User: What surface does this minibinder cover on its target, a NIPSNAP domain-containing protein from Acinetobacter?

Target: MIYELRHYKFTPENWSKYLKLFNDKCLPIRLDNYGILKGKWNIEQDGYIHFYHLWQYESLEHRHLLRQELAKIQSWQEDFIQYAAPLIHEQDLKVLNLTDRNNNFNFQRNLNIYEIDCKVSTLKNVINSVAENNKDNIQLNIVEFPNPNEIILFSESQKNIENLNIKNIKHTTLKMI

Starting binder: MNFDPKLPEGASLAEVLKLYREEYIEASLKAIAEDPELTPEEKEDAAERLRRGQRIAQALIEAADRARKQ

Predicted complex (target, then binder):
């Protein structure tokens, strides 16, 4: 089981248009048949709207097959992608693998994301430290792509995260939408 | 030689895919292999995770190329 965290950046004008297309076209076409949407959030920063949405798949191979099938749907291309894709100012994608340090996190709420960039070879140390010091209402993930030295923490509340092996940490508080 | 490969902070998907096409993977595997602080098991695990990332990047590149041709 894997997760795909997508992060899109919009001007406020383009965000309004994109959100309507996402709700009216993307979600009805996909339902739960082309990955399971775990949650969607946004935040306004630096004059842009940042849209985060998290998808669950059985595996990378299954994700590939499902996205190939999705691409064959005529309404996906003609009613959604054609209009929605040009509205995106910037996009990022992270493929996540779940650690064994989770407790059935509920994504249907406001979200704290910590993007934790670690020194090479230190992931186990950082994972153990973070998990031992933050036991409640978290999901702790390893990034498989693009940065194999990154850990993503999802949490309900703000957390204190300190470890000498952390090179950089970015905390974002997101509003559920 | 110790090598600590670094992805640019805030890099876009296109920039990350370009780095994966270039010598980044080879340099990263060398840095893992030469790290005196890693056990043989940790080296193998780190290298496999990096190669999985390479396979993901290649799949994304191929998908983007198909979309461009359509």
């Amino acid at each position: 089981m894997i997760y795909e965290l997508r992060h899109y950046k919009f001007t406020p004008e383009n965000w309004s248009k994109y959100l309507k297309l996402f709700n009216d076209k993307c979600l009805p076409i996909r339902l739960d048949n082309y990955g399971i949407l775990k949650g969607k959030w946004n935040i306004e920063q630096d004059g842009y709207i940042h849209f985060y949405h998290l998808w669950q798949y059985e595996s990378l191979e299954h994700r590939h097959l499902l996205r190939q099938e999705l691409a064959k749907i005529q309404s996906w291309q003609e009613d959604f992608i054609q209009y929605a894709a040009p509205l995106i100012h910037e996009q990022d994608l992270k493929v996540l693998n779940l650690t064994d340090r989770n407790n059935n996190f509920n994504f249907q709420r406001n979200l704290n994301i910590y993007e934790i960039d670690c020194k090479v070879s230190t992931l186990k140390n950082v994972i153990n430290s973070v998990a031992e010091n933050n036991k409640d209402n978290i999901q702790l993930n390893i990034v498989e792509f693009p940065n194999p030295n990154e850990i993503i923490l999802f949490s309900e509340s703000q957390k204190n995260i300190e470890n000498l092996n952390i090179k950089n940490i970015k905390h974002t508080t997101l509003k559920m939408i | 030689m110790n090598f600590d490969p670094k992805l640019p902070e805030g890099a876009s998907l296109a920039e990350v895919l370009k780095l994966y096409r270039e010598e980044y993977i080879e340099a990263s595997l060398k840095a893992i292999a030469e790290d005196p602080e890693l056990t043989p098991e940790e080296k193998e695990d780190a290298a496999e995770r990096l190669r999985r990332g390479q396979r993901i990047a290649q799949a994304l590149i191929e998908a983007a190329d198909r979309a461009r041709k359509q």

Reply: It covers a largely hydrophobic patch formed by the target's Leu60, Leu93, Val95 and Phe145, bordered by Glu144 and a proline-rich loop. The binder's first helix brings Val16 and Tyr20 to this surface, and its third brings Arg52, Ile56, Ala57 and Leu60. All structures and binding effects here are computed, not measured. Each variant is compared with the template, the best design up to that point.

User: What happens with leucine in place of the binder's Ala59 and tyrosine in place of Arg66?

Reply: The modelled interaction gets stronger, and this variant becomes the template. Ala59 has no lasting contact, whereas leucine reaches the target's Leu60 and His64. Arg66 only grazes the target's His64 and Gln68, while tyrosine rests against Gln68 and Ala71. The pose also moves, adding salt bridges from the binder's Arg49 and Arg55. Covering more of the target's helix probably helps, though neither substitution can be credited alone.

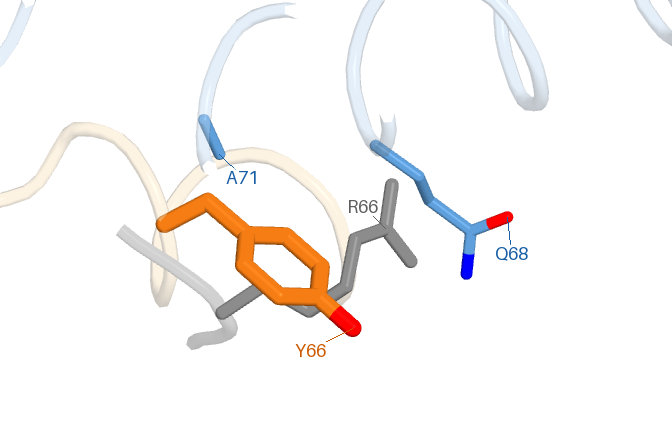
Tyrosine (orange) in place of Arg66 (gray) beside the target's Gln68 and Ala71 (blue), with the old binder laid onto the new pose. The close-ups each come from a single predicted structure, whose polar contacts are dashed; a bond that most other predictions lack is treated as absent in the text.

User: And serine in place of the binder's Val16?

Reply: That ranks far higher and is carried forward. Both side chains touch the target's Phe145 and Pro146, but the binder's Leu13 now forms a backbone-to-backbone hydrogen bond with the target's Gln91, while the binder's Arg49 loses its bonds to Val143 and Glu144. The smaller residue may let the first helix settle closer.

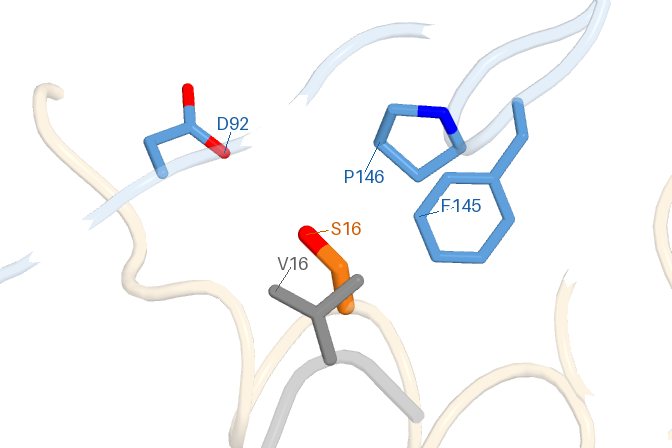
Serine in place of Val16, with the target's Asp92, Phe145 and Pro146.

User: What about alanine in place of that Ser16, with leucine in place of Ile56?

Reply: The pair is predicted to be very harmful, so the template stands. No reliable pose emerges. In the template, Ile56 fits among the target's Leu60, Val95, Glu144 and Phe145. Leucine's different branching may fit poorly, or serine's hydroxyl may matter; this variant cannot separate the two.

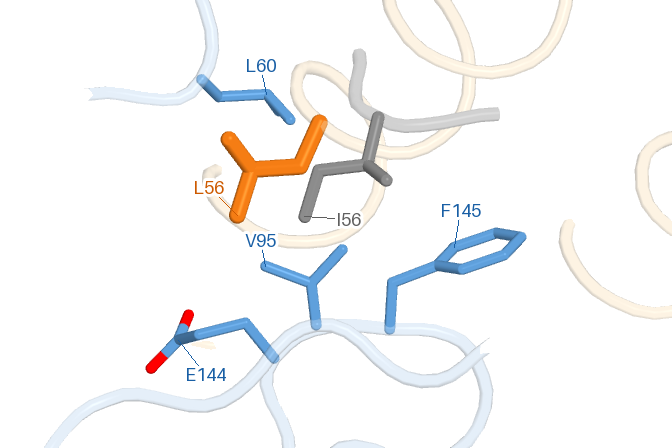
Leucine in place of Ile56, with the target's Leu60, Val95, Glu144 and Phe145.

User: How does glutamate in place of the binder's Ala63 fare?

Reply: It is predicted to be harmless, with no clear gain, and is not adopted here. Alanine hardly reaches the target's His64 and Arg67. Glutamate lies against both, hydrogen-bonds to His64 and forms a salt bridge with the target's Arg63. The cost of stripping water from charged groups may offset these attractions.

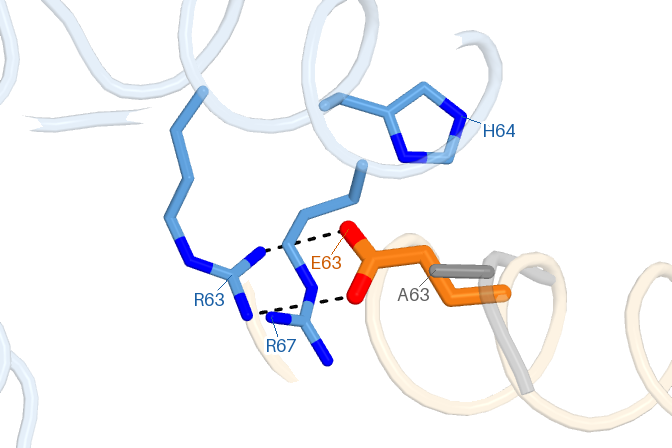
Glutamate in place of Ala63, with the target's Arg63, His64 and Arg67.

User: Suppose the binder has leucine in place of Tyr20, glutamate in place of Leu60 and arginine in place of Tyr66?

Reply: The modelled interaction gets much weaker, and all three are dropped. There is no trustworthy pose to inspect. In the template, Tyr20 meets the target's Phe145 and Pro146, the binder's Leu60 meets Leu93 and Phe145, and Tyr66 covers Gln68, Ala71 and Lys72. Burying a charge at position 60 is a plausible cause, but an untested one on its own.

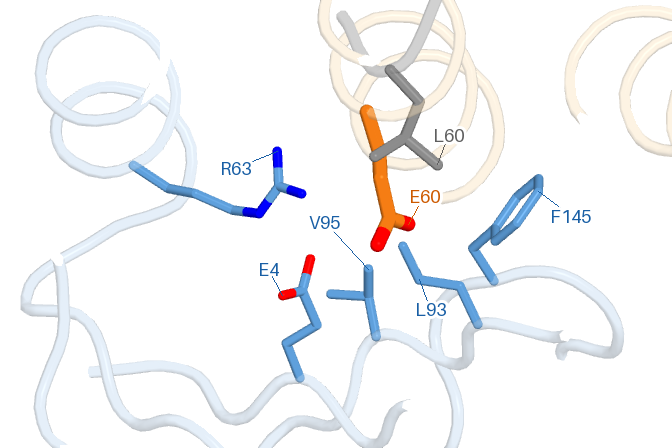
Glutamate in place of the binder's Leu60, laid onto the earlier pose near the target's Arg63, Leu93, Val95 and Phe145.

User: What does alanine in place of the binder's Gly53 do?

Reply: It is predicted to be helpful and joins the template. Like glycine, it only brushes the target's Glu144 and Phe145. The gains lie elsewhere: the binder's Leu13 reaches the target's Leu93, Leu38 reaches Val120, and Glu42 makes a backbone hydrogen bond to Ser121. Alanine favors helices more than glycine does, so it may steady the third helix.

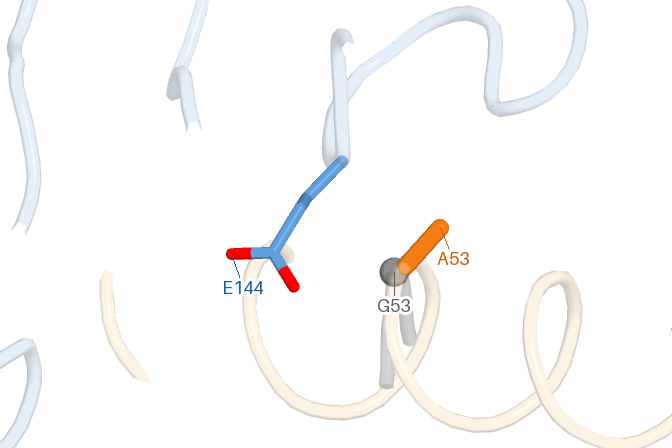
Alanine in place of Gly53, beside the target's Glu144.

User: And phenylalanine in place of the binder's Leu7?

Reply: The ranking is about level, so leucine stays. Leu7 has no persistent contact in this template, while the ring lies against the target's Pro146, Asn147 and Pro148. Aromatic rings often suit prolines, and the contacts do not explain the lack of benefit.

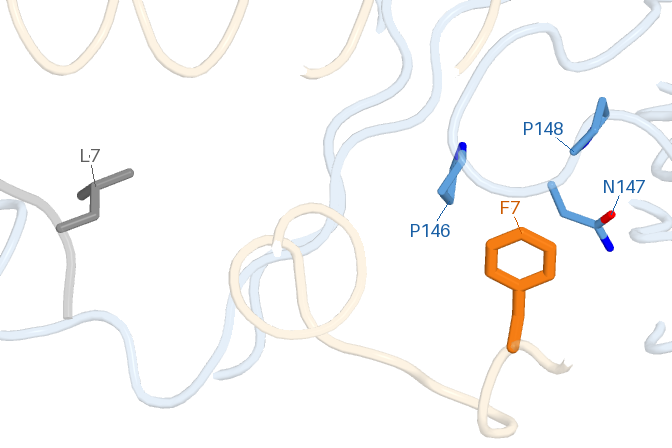
Phenylalanine in place of Leu7 by the target's Pro146, Asn147 and Pro148, with the old binder laid onto the new pose.

User: What about aspartate in place of the binder's Asn2, asparagine in place of Leu19 and alanine in place of Tyr66?

Reply: This variant ranks lower and is set aside. Positions 2 and 19 have no steady hold on the target before or after. At 66, alanine keeps the target's Gln68 but loses Ala71 and Lys72. The pose changes, and the binder's Arg52 stops packing against the target's Glu144. Losing the ring may be responsible, although asparagine at 19 could also unsettle the binder's fold.

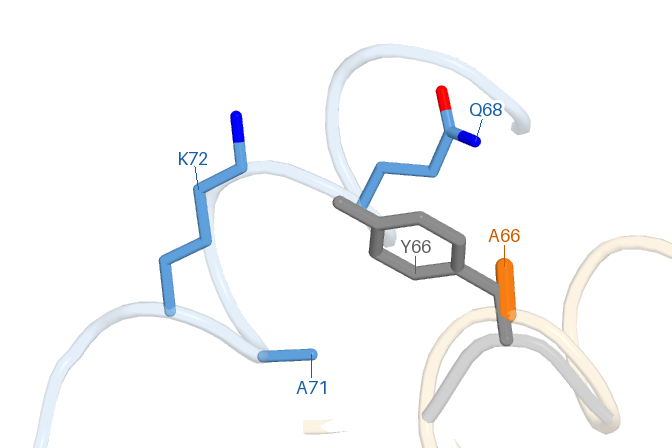
Alanine in place of Tyr66, with the target's Gln68, Ala71 and Lys72.

User: How about methionine in place of the binder's Tyr20, arginine in place of Ser28 and glutamate in place of Ala63?

Reply: Together they are predicted to be helpful, and all three enter the template. Methionine keeps tyrosine's contact with the target's Phe145 and Pro146 but gives up its hydrogen bond to the Pro146 backbone. Arg28 just reaches the target's Pro148, where serine had no regular contact. Glu63 again engages the target's Arg63, His64 and Arg67. Since it made little difference alone, the gain may come from the other substitutions or from the combination.

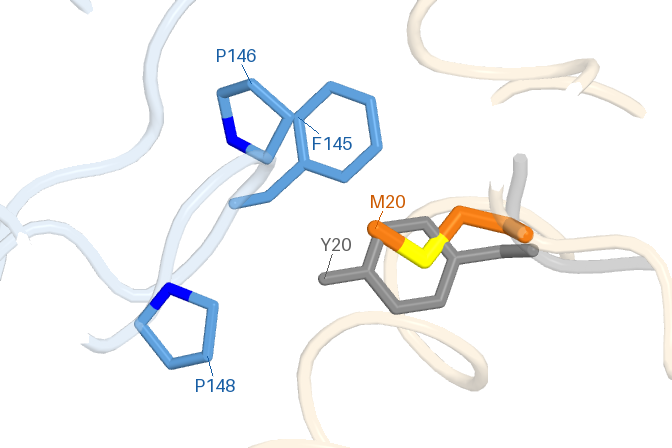
Methionine in place of Tyr20, with the target's Phe145, Pro146 and Pro148.

User: And tyrosine in place of the binder's Asn2, asparagine in place of Ala53 and valine in place of Ala57?

Reply: The variant ranks far lower and is discarded. Tyr2 gains only a glancing touch on the target's Pro146, and Val57 meets Phe145 as alanine does. Asn53 adds hydrogen bonds to the backbone of the target's Glu144 and Pro146. Yet the binder shifts, and its Leu13 loses the target's Gln91 and Phe145. Extra bulk at 53 or 57 may push it out of place.

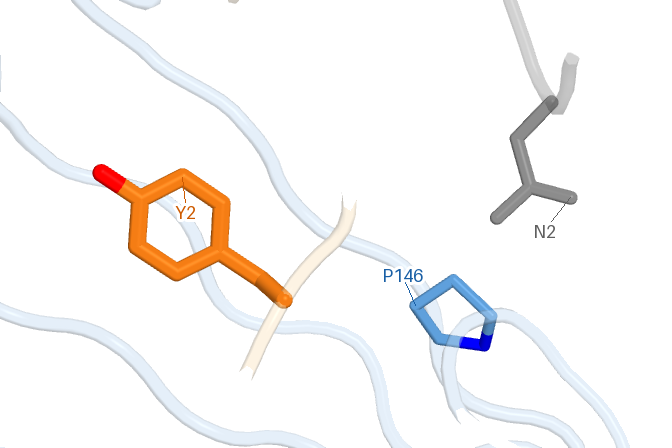
Tyrosine in place of Asn2 near the target's Pro146, with the old binder laid onto the new pose.

User: What comes of glutamine in place of the binder's Glu42?

Reply: It is predicted to be harmless but no improvement, so glutamate remains. Despite a shift in pose, both residues touch the target's Ser121 and make the same backbone hydrogen bond, which suggests the charge matters little.

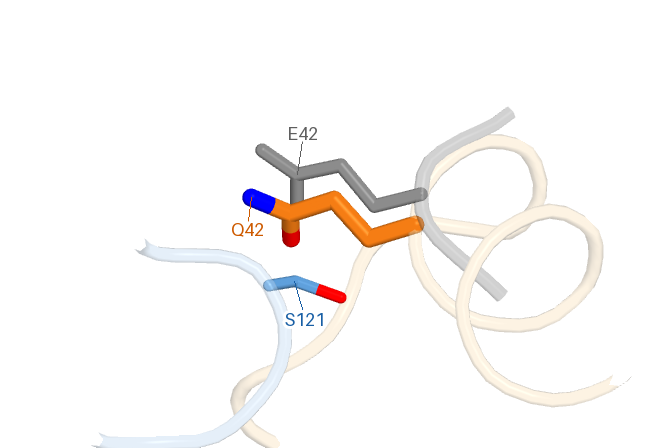
Glutamine in place of Glu42, beside the target's Ser121.

User: And serine in place of the binder's Leu38, with glutamate in place of Gln70?

Reply: The modelled interaction gets weaker, and neither is kept. Serine trades leucine's packing against the target's Val120 for a hydrogen bond to Ser121, glutamate loses glutamine's contact with the target's Ala71, and the pose moves. Either loss could matter.

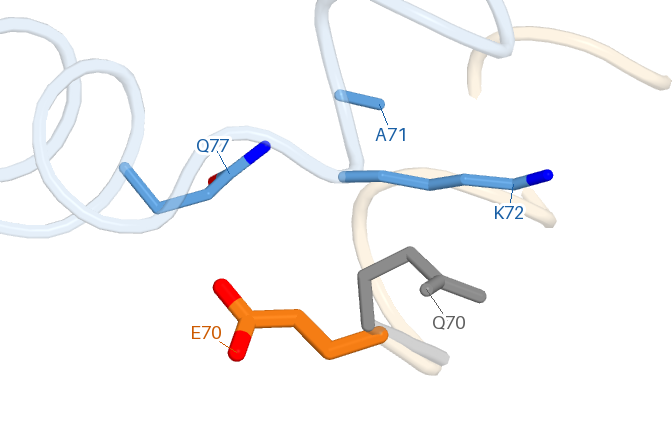
Glutamate in place of Gln70, near the target's Ala71, Lys72 and Gln77.

User: What about arginine in place of the binder's Ala11?

Reply: The ranking hardly moves, and the template is unchanged. Both residues only skim the target's Glu90, and no salt bridge forms despite the opposite charges.

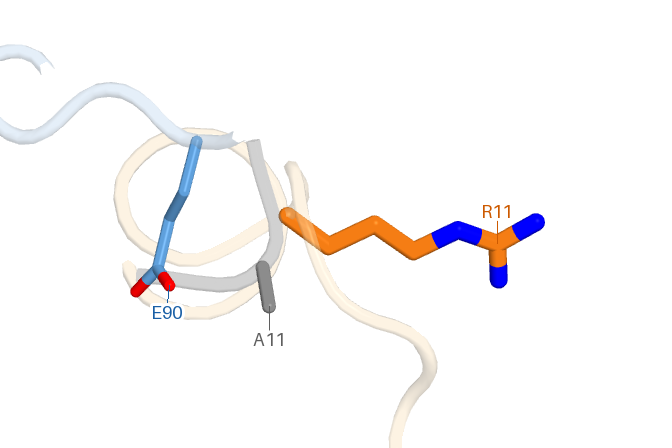
Arginine in place of Ala11, near the target's Glu90.

User: How does histidine in place of the binder's Ile56 fare?

Reply: It is predicted to be harmful, so isoleucine stays. Histidine still touches the target's Leu60 and Phe145 but loses Val95 and Glu144. The pose shifts, and the binder's Glu63 leaves the target's His64 while gaining a salt bridge with Arg67. A flat, polar ring probably fills this hydrophobic site less well.

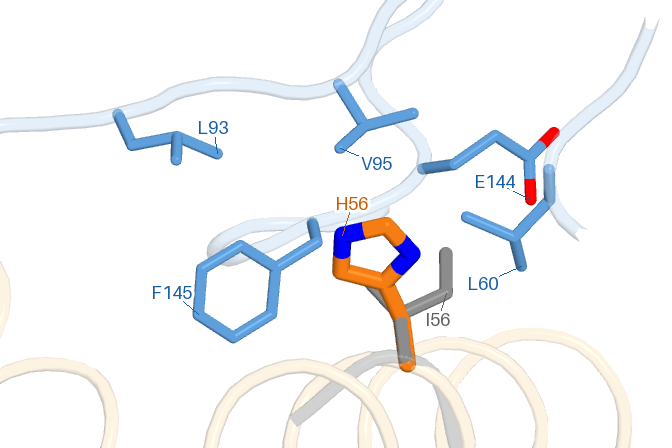
Histidine in place of Ile56, with the target's Leu60, Leu93, Val95, Glu144 and Phe145.

User: And threonine in place of the binder's Ala46?

Reply: The modelled interaction is about as strong as before, and alanine is retained. Threonine rests on the target's Val120, which alanine scarcely reaches. The binder's Arg49 gains a hydrogen bond to the target's Asn149, but Glu42 loses its bond to Ser121, so the changes may cancel.

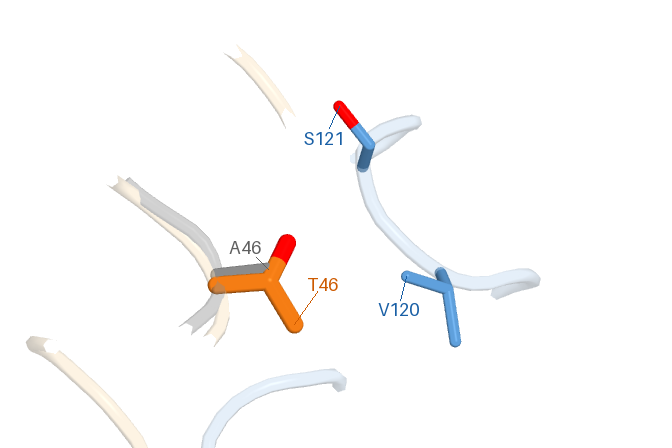
Threonine in place of Ala46, with the target's Val120 and Ser121.

User: Which design comes out best, and what does this target want?

Reply: The current template, with Ser16, Met20, Arg28, Ala53, Leu59, Glu63 and Tyr66, ranks far higher than the start and has a confidently predicted interface.

Final binder: MNFDPKLPEGASLAESLKLMREEYIEARLKAIAEDPELTPEEKEDAAERLRRAQRIAQLLIEEADYARKQ

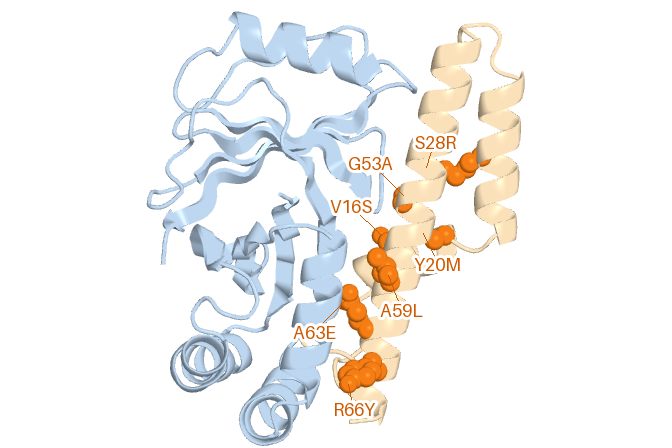
The final complex, with the target pale blue, the binder pale orange and side chains that differ from the start as orange spheres.

The predictions favor hydrophobic binder residues at 13, 20, 56 and 60 around the target's Phe145, particularly isoleucine at 56. They favor small residues close by: serine at 16, alanine at 53 and probably at 57. The best design also keeps Leu13's backbone bond to the target's Gln91 and Arg52's salt bridge with Glu144. Further out, its Leu59, Glu63 and Tyr66 cover the target's helix, and Leu38 meets Val120.

The predictions argue against a polar ring at 56 and, less certainly because those substitutions come in groups, against charge at 60, bulk at 53 or 57, and shrinking 38 or 66. Extra contacts at the rim alone bring little predicted gain.